Antibody Fv variants against 4-oxalocrotonate tautomerase

A lysine stands out from a largely helical site on bacterial 4-oxalocrotonate tautomerase, offering a binder both a positive charge and a long aliphatic stem. The binder here is an antibody Fv. All structures and outcomes come from a structure prediction model and its rating of the interface, with nothing measured at the bench.

Target sequence: MPVLNFHLVEGQHEAARIETLLLKASALFAEVLACPIDRVRVFATEHAPQRACIGGKMASQGAPVAPYFSFIVLEGRSQEDRQRLLSGFTDLVVDILGAPRANVRGGIVPVAPSDWSIGGTLASELRQAEIEARRLAATTKTLEK

Starting design: VH: QVQLQESGPGLVKPSETLSLTCTVSGFNIFLSWLHWVRQAPGKGLEWLGVIFLKDNTHYNTPFTSRLTISVDTSKNQFSLKLSSVTAADTAVYYCARDHYTYLLHWGQGTLVTVSS VL: EIVLTQSPDFQSVTPKEKVTITCRASQSIDKNLHWYQQKPDQSPKLLIKHASKLDSGIPSRFSGSGSGTDFTLTINSLEAEDAATYYCQQGWDIPVTFGQGTKLEIK

Predicted starting complex, target first:
């Protein structure tokens, strides 16, 4: 289940730009992971300027624009896919928000499928059920009279 | 290979609806931002609109009442309908796919002439 | 909407000369300015993205610069195949807009 959060400072970015960022990031996430887009969650968290500190300077006192993002993917994704996501989300923040590239930071939080909940059920259990269902369907087809 | 190809009637009568289809291959049409751009003979490029996820559309202001862009993912096609056309709508029409903020892949264009 | 104004509208140029085309935006667009080349009866072709980054396969004689409102496209040693119309495009705001175009012809 891909989940992405952009950490921004209130008042630094127009709402329409944030909306475009969330939509284009959602598409990139779904494309790279080859998953249905309805599995993707992308959020923007806007911090008050008095609650954001960048390089030891408060945003309320003119700290540089420095968006940060973090995202969760289930373990097993290739290094190539992870690199595409890291660079792609960086590009989107730079291109859409106009942030200085050197100031943008982002990271991946890999999560084991046994530590991820989908409706209260572990992702690892849902995958085992899907594999078993496919195996039984193939066996039934082979034994048809 | 990413490909986009426009198709549709080359001649449309005034007051009727101009209807074009762009057939695509080599990418996931459902996850793509898909644009229409036109160019009147001897003139510059004019952006018409964009569609994403079937329902996220933006149309250029002069066209908001006349333009519809739609997607058929099962056919790998997206379409343009421009109603109530006049001679001013005579142009080469391009479909395009963006990458971030620039239009990376373009169709070859199709000329549509609005004439009696 | 963001208006892009190119200069000049037209230029007749000699091969191997340096050519500079400008694009001015009506408001700051940071580096969200892209350049296209369009030859007669062809679709536009991306040359430069994000003001200064050459697209893959574009000859190194093309370069771009600028940020904010003022941008330039430079062809350092013009070749005959560079005769075309050039457009700038911004992707900063909806609606997407293009400059009016700059036509280069070979003397």

Binder residues carry H: for the heavy chain or L: for the light chain, and target residues have no prefix. Numbering runs sequentially along each chain and follows no antibody scheme.

In the starting design, that lysine, Lys24, forms a salt bridge with H:Asp98. CDR-H1 and CDR-H2 cover the surface around Leu23, Ala27, Ala30 and Ile37, while CDR-H3 reaches Asp91 and Leu92. The light chain meets Arg17, Asp95, Leu97 and Gly98. Each step mutates the incumbent, the best design so far, and is compared with it.

1. H:p.Leu31Thr ranks worse than the starting design. In CDR-H1, H:Leu31 rests against Ala30, Glu31 and Ile37, whereas the threonine variant cannot be placed on the target with confidence. A shorter, more polar side chain probably covers this mostly nonpolar patch less well.

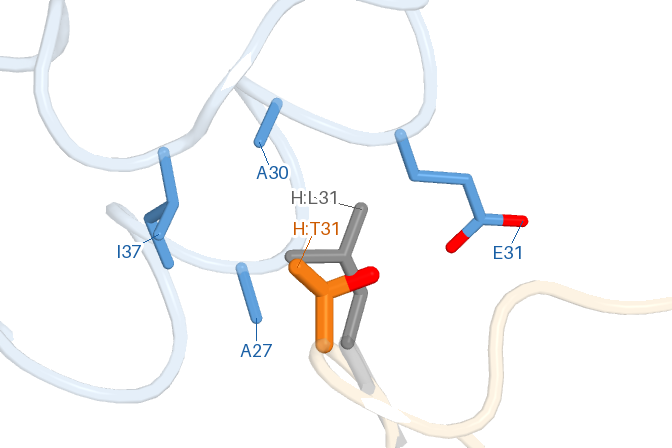
H:p.Leu31Thr beside Ala27, Ala30, Glu31 and Ile37, with the old side chain in gray, the new one in orange and target residues in blue. Throughout, dashed lines are the polar contacts of just the one model drawn; the discussion ignores those that don't recur across predictions.

2. H:p.Leu31Tyr is less likely to bind, by the model. No reliable arrangement emerges to show how tyrosine would meet the patch around Ala30 and Ile37. Its rigid ring may be too bulky for the space that leucine fills, and the starting design stays.

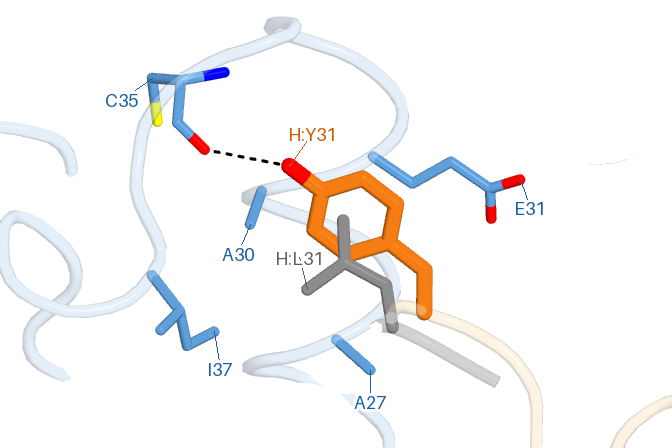
H:p.Leu31Tyr with Ala27, Ala30, Glu31, Cys35 and Ile37.

3. H:p.Tyr100Arg is predicted to diminish binding and is dropped. The CDR-H3 tyrosine lies against Asp91 and Leu92, and its backbone hydrogen-bonds to Lys24. Arginine might seem a good partner for the nearby aspartates, but the resulting complex is uncertain, which suggests that a ring's shape matters more here than a positive charge.

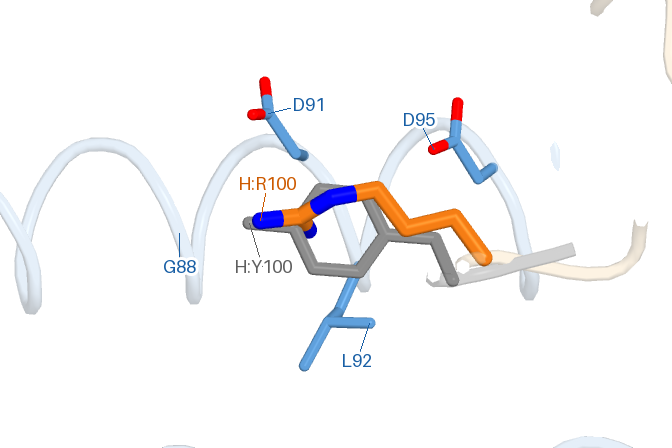
H:p.Tyr100Arg near Gly88, Asp91, Leu92 and Asp95.

4. With H:p.Trp33Phe/H:p.Tyr100His, the modelled interface improves greatly, and this variant becomes the incumbent. H:Phe33 in CDR-H1 packs against Leu23 and Lys24 as tryptophan does. H:His100 retains the backbone hydrogen bond to Lys24 and the contacts with Asp91 and Leu92, and it also touches and hydrogen-bonds to Asp95. A compact ring that can donate a hydrogen bond plausibly suits this acidic surface, but the two mutations arrive together, so neither can take the credit alone.

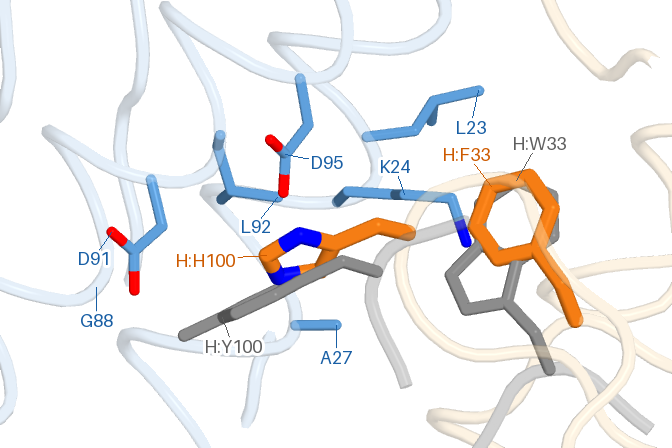
H:p.Trp33Phe/H:p.Tyr100His among Leu23, Lys24, Asp91, Leu92 and Asp95.

5. H:p.Leu31Thr, now made in the new incumbent, ranks far worse. Where leucine sits snugly on Ala30, Glu31 and Ile37, threonine only grazes Ala27, Ala30 and Glu31. Elsewhere, H:Asn56 loses a contact with Leu23, and the backbone of L:Trp92 loses its hydrogen bond to Arg17. Leucine's reach toward Ile37 may therefore help seat the whole Fv.

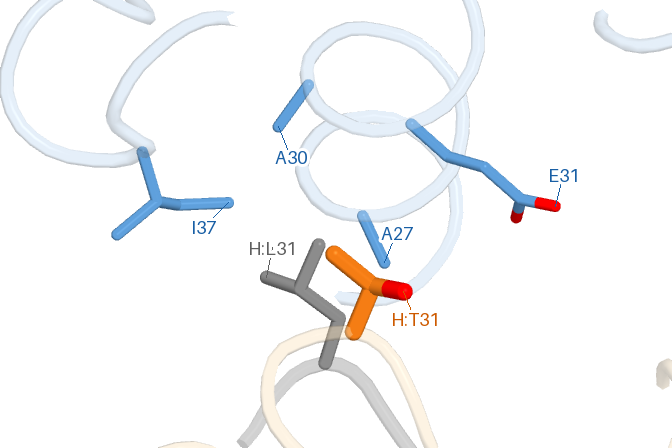
H:p.Leu31Thr with Ala27, Ala30, Glu31 and Ile37.

6. The modelled interface deteriorates with H:p.Leu31Ile/H:p.Phe52Tyr, and neither mutation is kept. Isoleucine retains leucine's partners, while the CDR-H2 tyrosine holds Leu23 but gives up Ala27. H:Leu53 picks up Leu23 and Ala27, and L:Lys53 gains a salt bridge with Asp95. However, H:Asn56 leaves Leu23, and L:Trp92 leaves Leu97 and Gly98. The Fv seems to shift at a net cost, which cannot be assigned to either mutation separately.

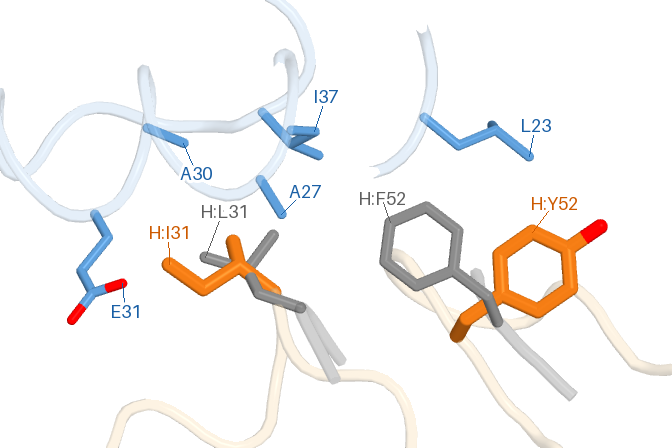
H:p.Leu31Ile/H:p.Phe52Tyr near Leu23, Ala27, Ala30, Glu31 and Ile37.

7. H:p.His100Arg makes the design much less likely to bind, by the model. Histidine engages Lys24, Asp91, Leu92 and Asp95, but the arginine variant has no dependable placement. As in step 3, a long, flexible cation appears to be a poor substitute for a ring.

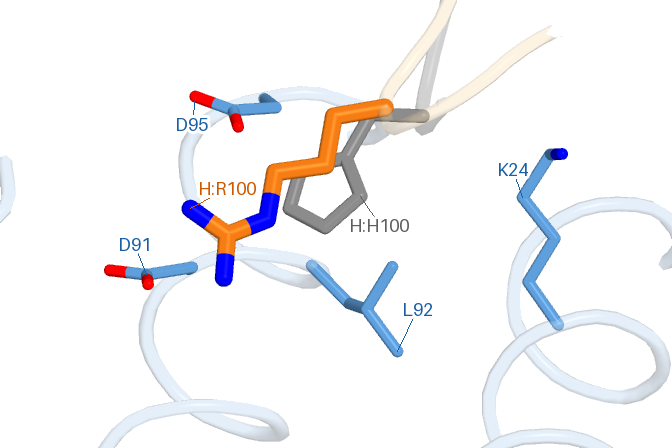
H:p.His100Arg laid onto the earlier design's pose, with Lys24, Asp91, Leu92 and Asp95.

8. L:p.Trp92Tyr is predicted to diminish binding sharply. This CDR-L3 tryptophan spans Arg17, Leu97 and Gly98 and hydrogen-bonds to Arg17 through its backbone. The model is unsure where the tyrosine variant sits. The broad indole probably bridges these residues better than a single ring can, and tryptophan stays.

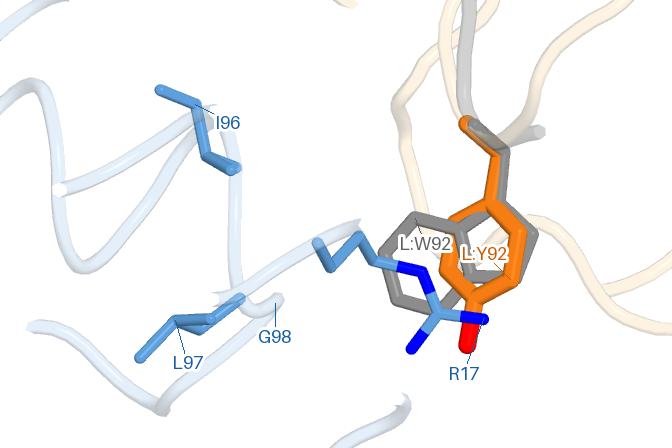
L:p.Trp92Tyr superimposed on the earlier design's pose, with Arg17, Ile96, Leu97 and Gly98.

9. H:p.Phe33Leu ranks far below the incumbent. Phenylalanine lies on Leu23 and Lys24, and its replacement leaves the complex poorly defined. Hydrophobicity alone seems insufficient, perhaps because a flat aromatic face fits better against Leu23 and the stem of Lys24.

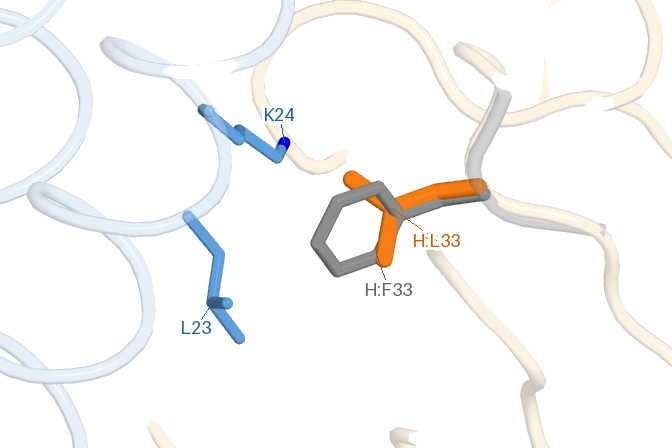
H:p.Phe33Leu next to Leu23 and Lys24.

10. H:p.Leu31Arg/H:p.Phe33Asp is far less likely to bind, by the model, and the incumbent stands. Two nonpolar side chains that together cover Leu23, Lys24, Ala30, Glu31 and Ile37 become charged. Although Glu31 and Lys24 offer opposite charges, no trustworthy complex results. Lost packing and the cost of burying charges are likely reasons, though the share of each mutation is unknown.

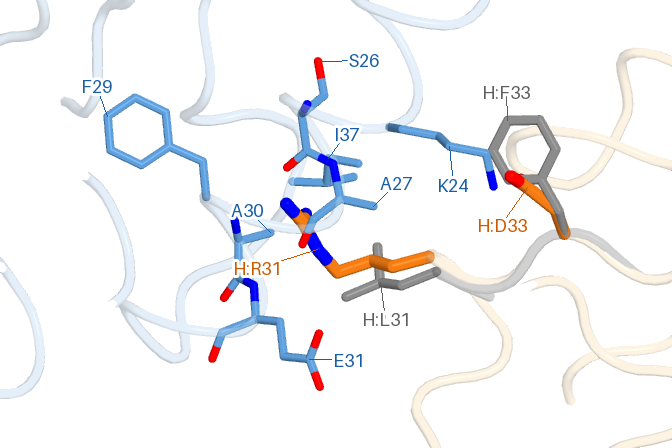
H:p.Leu31Arg/H:p.Phe33Asp laid onto the earlier design's pose, near Lys24, Ala27, Ala30, Glu31 and Ile37.

11. L:p.Asp30Leu is predicted to boost binding and is carried forward. In the incumbent, this CDR-L1 aspartate merely brushes Gly98, whereas leucine settles against it. Glycine has no side chain to pair with a carboxylate, so a nonpolar group may lie on this loop more easily. The gain comes even though L:Asn32 loses its hydrogen bond to the backbone of Asp95.

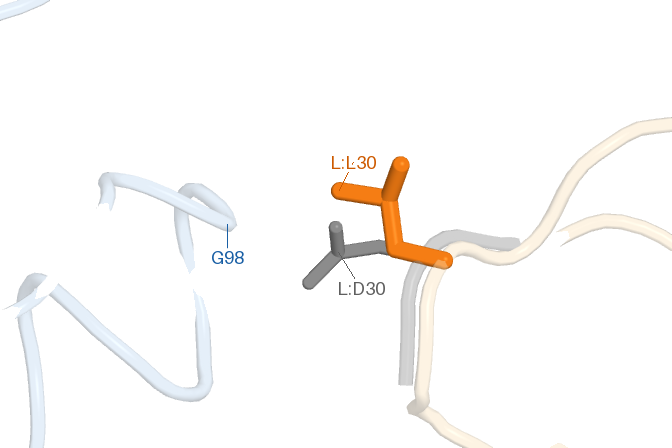
L:p.Asp30Leu beside Gly98.

12. H:p.His100Arg, repeated with L:Leu30 in place, again ranks far worse. Histidine's packing and its hydrogen bond to Asp95 give way to a complex too uncertain to read. The light-chain mutation evidently does not make arginine acceptable here.

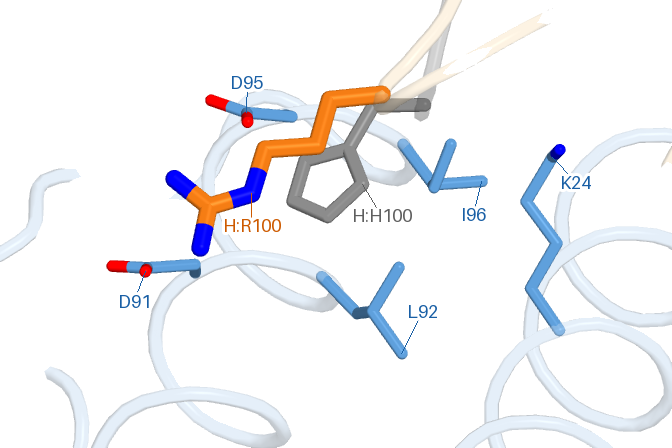
H:p.His100Arg superimposed on the earlier design's pose, with Lys24, Asp91, Leu92, Asp95 and Ile96.

13. With H:p.Phe52Tyr/H:p.Asn56Arg, the modelled interface deteriorates severely. Both original CDR-H2 residues touch Leu23, and H:Phe52 also covers Ala27. The variant cannot be positioned reliably, possibly because a hydroxyl and a bulky cation suit this nonpolar surface poorly. H:Tyr52 also features in step 6, but it has a companion mutation both times, so its own effect is unresolved.

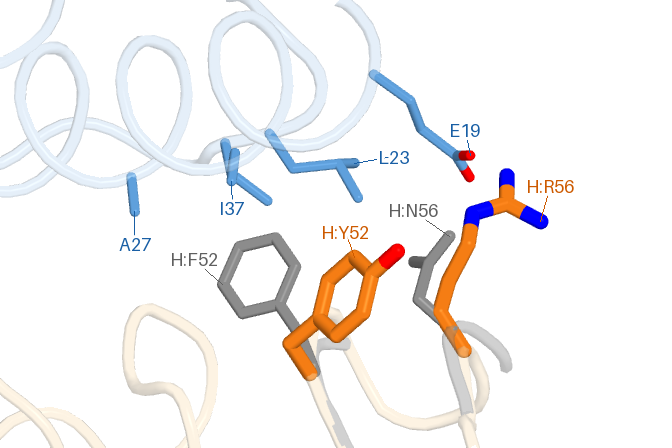
H:p.Phe52Tyr/H:p.Asn56Arg laid onto the earlier design's pose, with Glu19, Leu23, Ala27 and Ile37.

14. A large drop in predicted binding follows L:p.Asp93Trp. The CDR-L3 aspartate forms a salt bridge with Arg17, while tryptophan leans on Glu14 instead. L:Trp92 gains a contact with Ile96, and H:Asn56 parts from Leu23. The added packing apparently fails to repay the lost charge pair, and aspartate is retained.

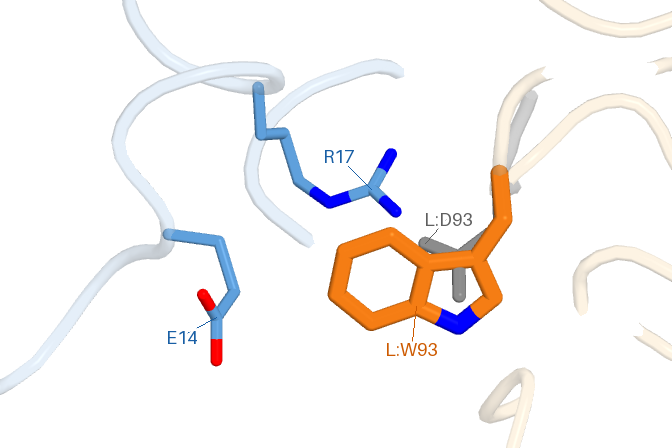
L:p.Asp93Trp with Glu14 and Arg17.

15. H:p.Phe33Tyr leaves the design much less likely to bind, by the model. It adds only a hydroxyl to the ring that rests on Leu23 and Lys24, yet no convincing placement is found. Since the larger tryptophan makes these contacts in the starting design, a polar group at the ring's tip is a likelier problem than overall size.

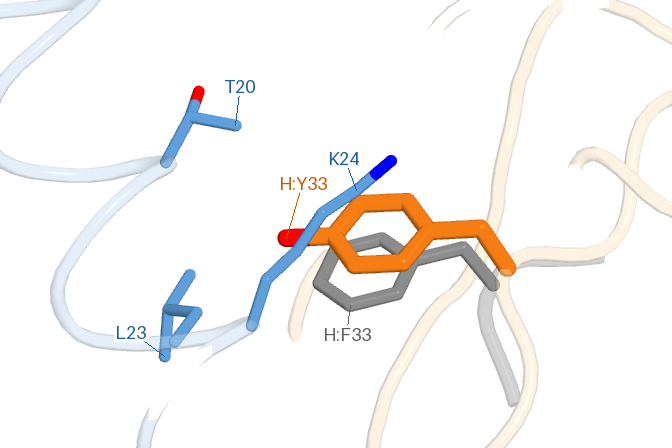
H:p.Phe33Tyr near Thr20, Leu23 and Lys24.

16. H:p.Phe30Thr ranks better and becomes the incumbent. The CDR-H1 phenylalanine touches Ile37, while threonine makes no consistent contact with the target. H:Phe52 now reaches Ile37, so removing one ring may let another settle closer. The contacts explain this gain only in part.

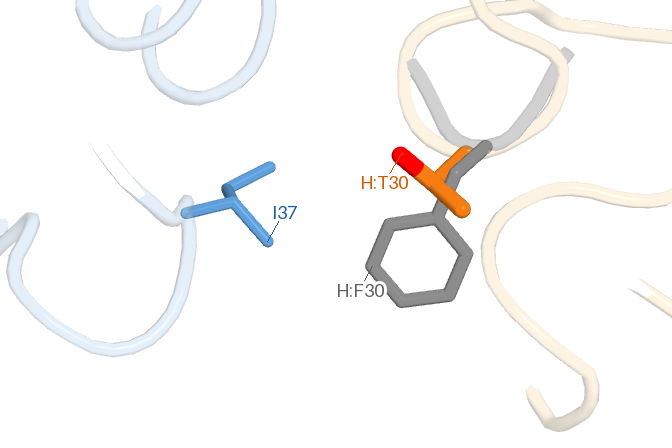
H:p.Phe30Thr beside Ile37.

The best design overall is the variant from step 16, which carries H:p.Phe30Thr/H:p.Trp33Phe/H:p.Tyr100His/L:p.Asp30Leu. It ranks far better than the starting design, and its interface is predicted with confidence.

Final design: VH: QVQLQESGPGLVKPSETLSLTCTVSGFNITLSFLHWVRQAPGKGLEWLGVIFLKDNTHYNTPFTSRLTISVDTSKNQFSLKLSSVTAADTAVYYCARDHHTYLLHWGQGTLVTVSS VL: EIVLTQSPDFQSVTPKEKVTITCRASQSILKNLHWYQQKPDQSPKLLIKHASKLDSGIPSRFSGSGSGTDFTLTINSLEAEDAATYYCQQGWDIPVTFGQGTKLEIK

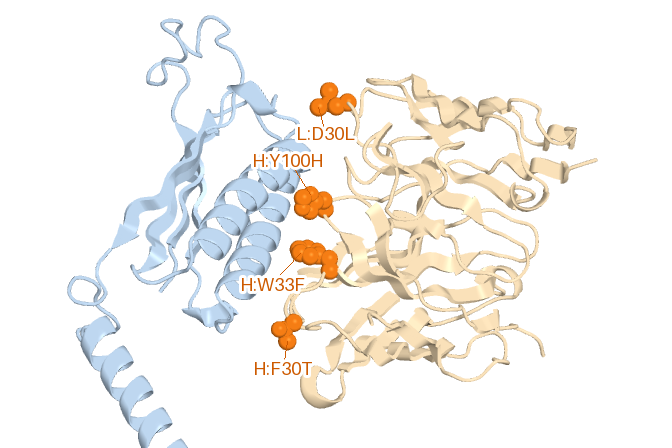
The whole final complex, with the target in pale blue, the binder in pale orange and the side chains that differ from the start as orange spheres.

On the surface formed by Leu23, Ala27, Ala30 and Ile37, the predictions favor nonpolar side chains of particular shapes. H:Leu31 is preferred to threonine or tyrosine, and H:Phe33 to leucine or tyrosine. H:Phe52, H:Leu53 and H:Asn56 complete the cover. Position 30 of the heavy chain needs no direct contact and does better with threonine than with phenylalanine.

Around the target's charges, the favored design pairs H:Asp98 with Lys24 and L:Asp93 with Arg17. It also places a hydrogen-bonding ring, H:His100, against Asp91, Leu92 and Asp95. Near Gly98, the predictions favor the broad ring of L:Trp92 and the nonpolar L:Leu30.

The predictions argue against arginine in place of H:His100, a hydroxyl on H:Phe33, a smaller ring in place of L:Trp92, and trading the Arg17 salt bridge for bulk. They also disfavor new charges over the nonpolar patch, although that evidence comes only from paired mutations.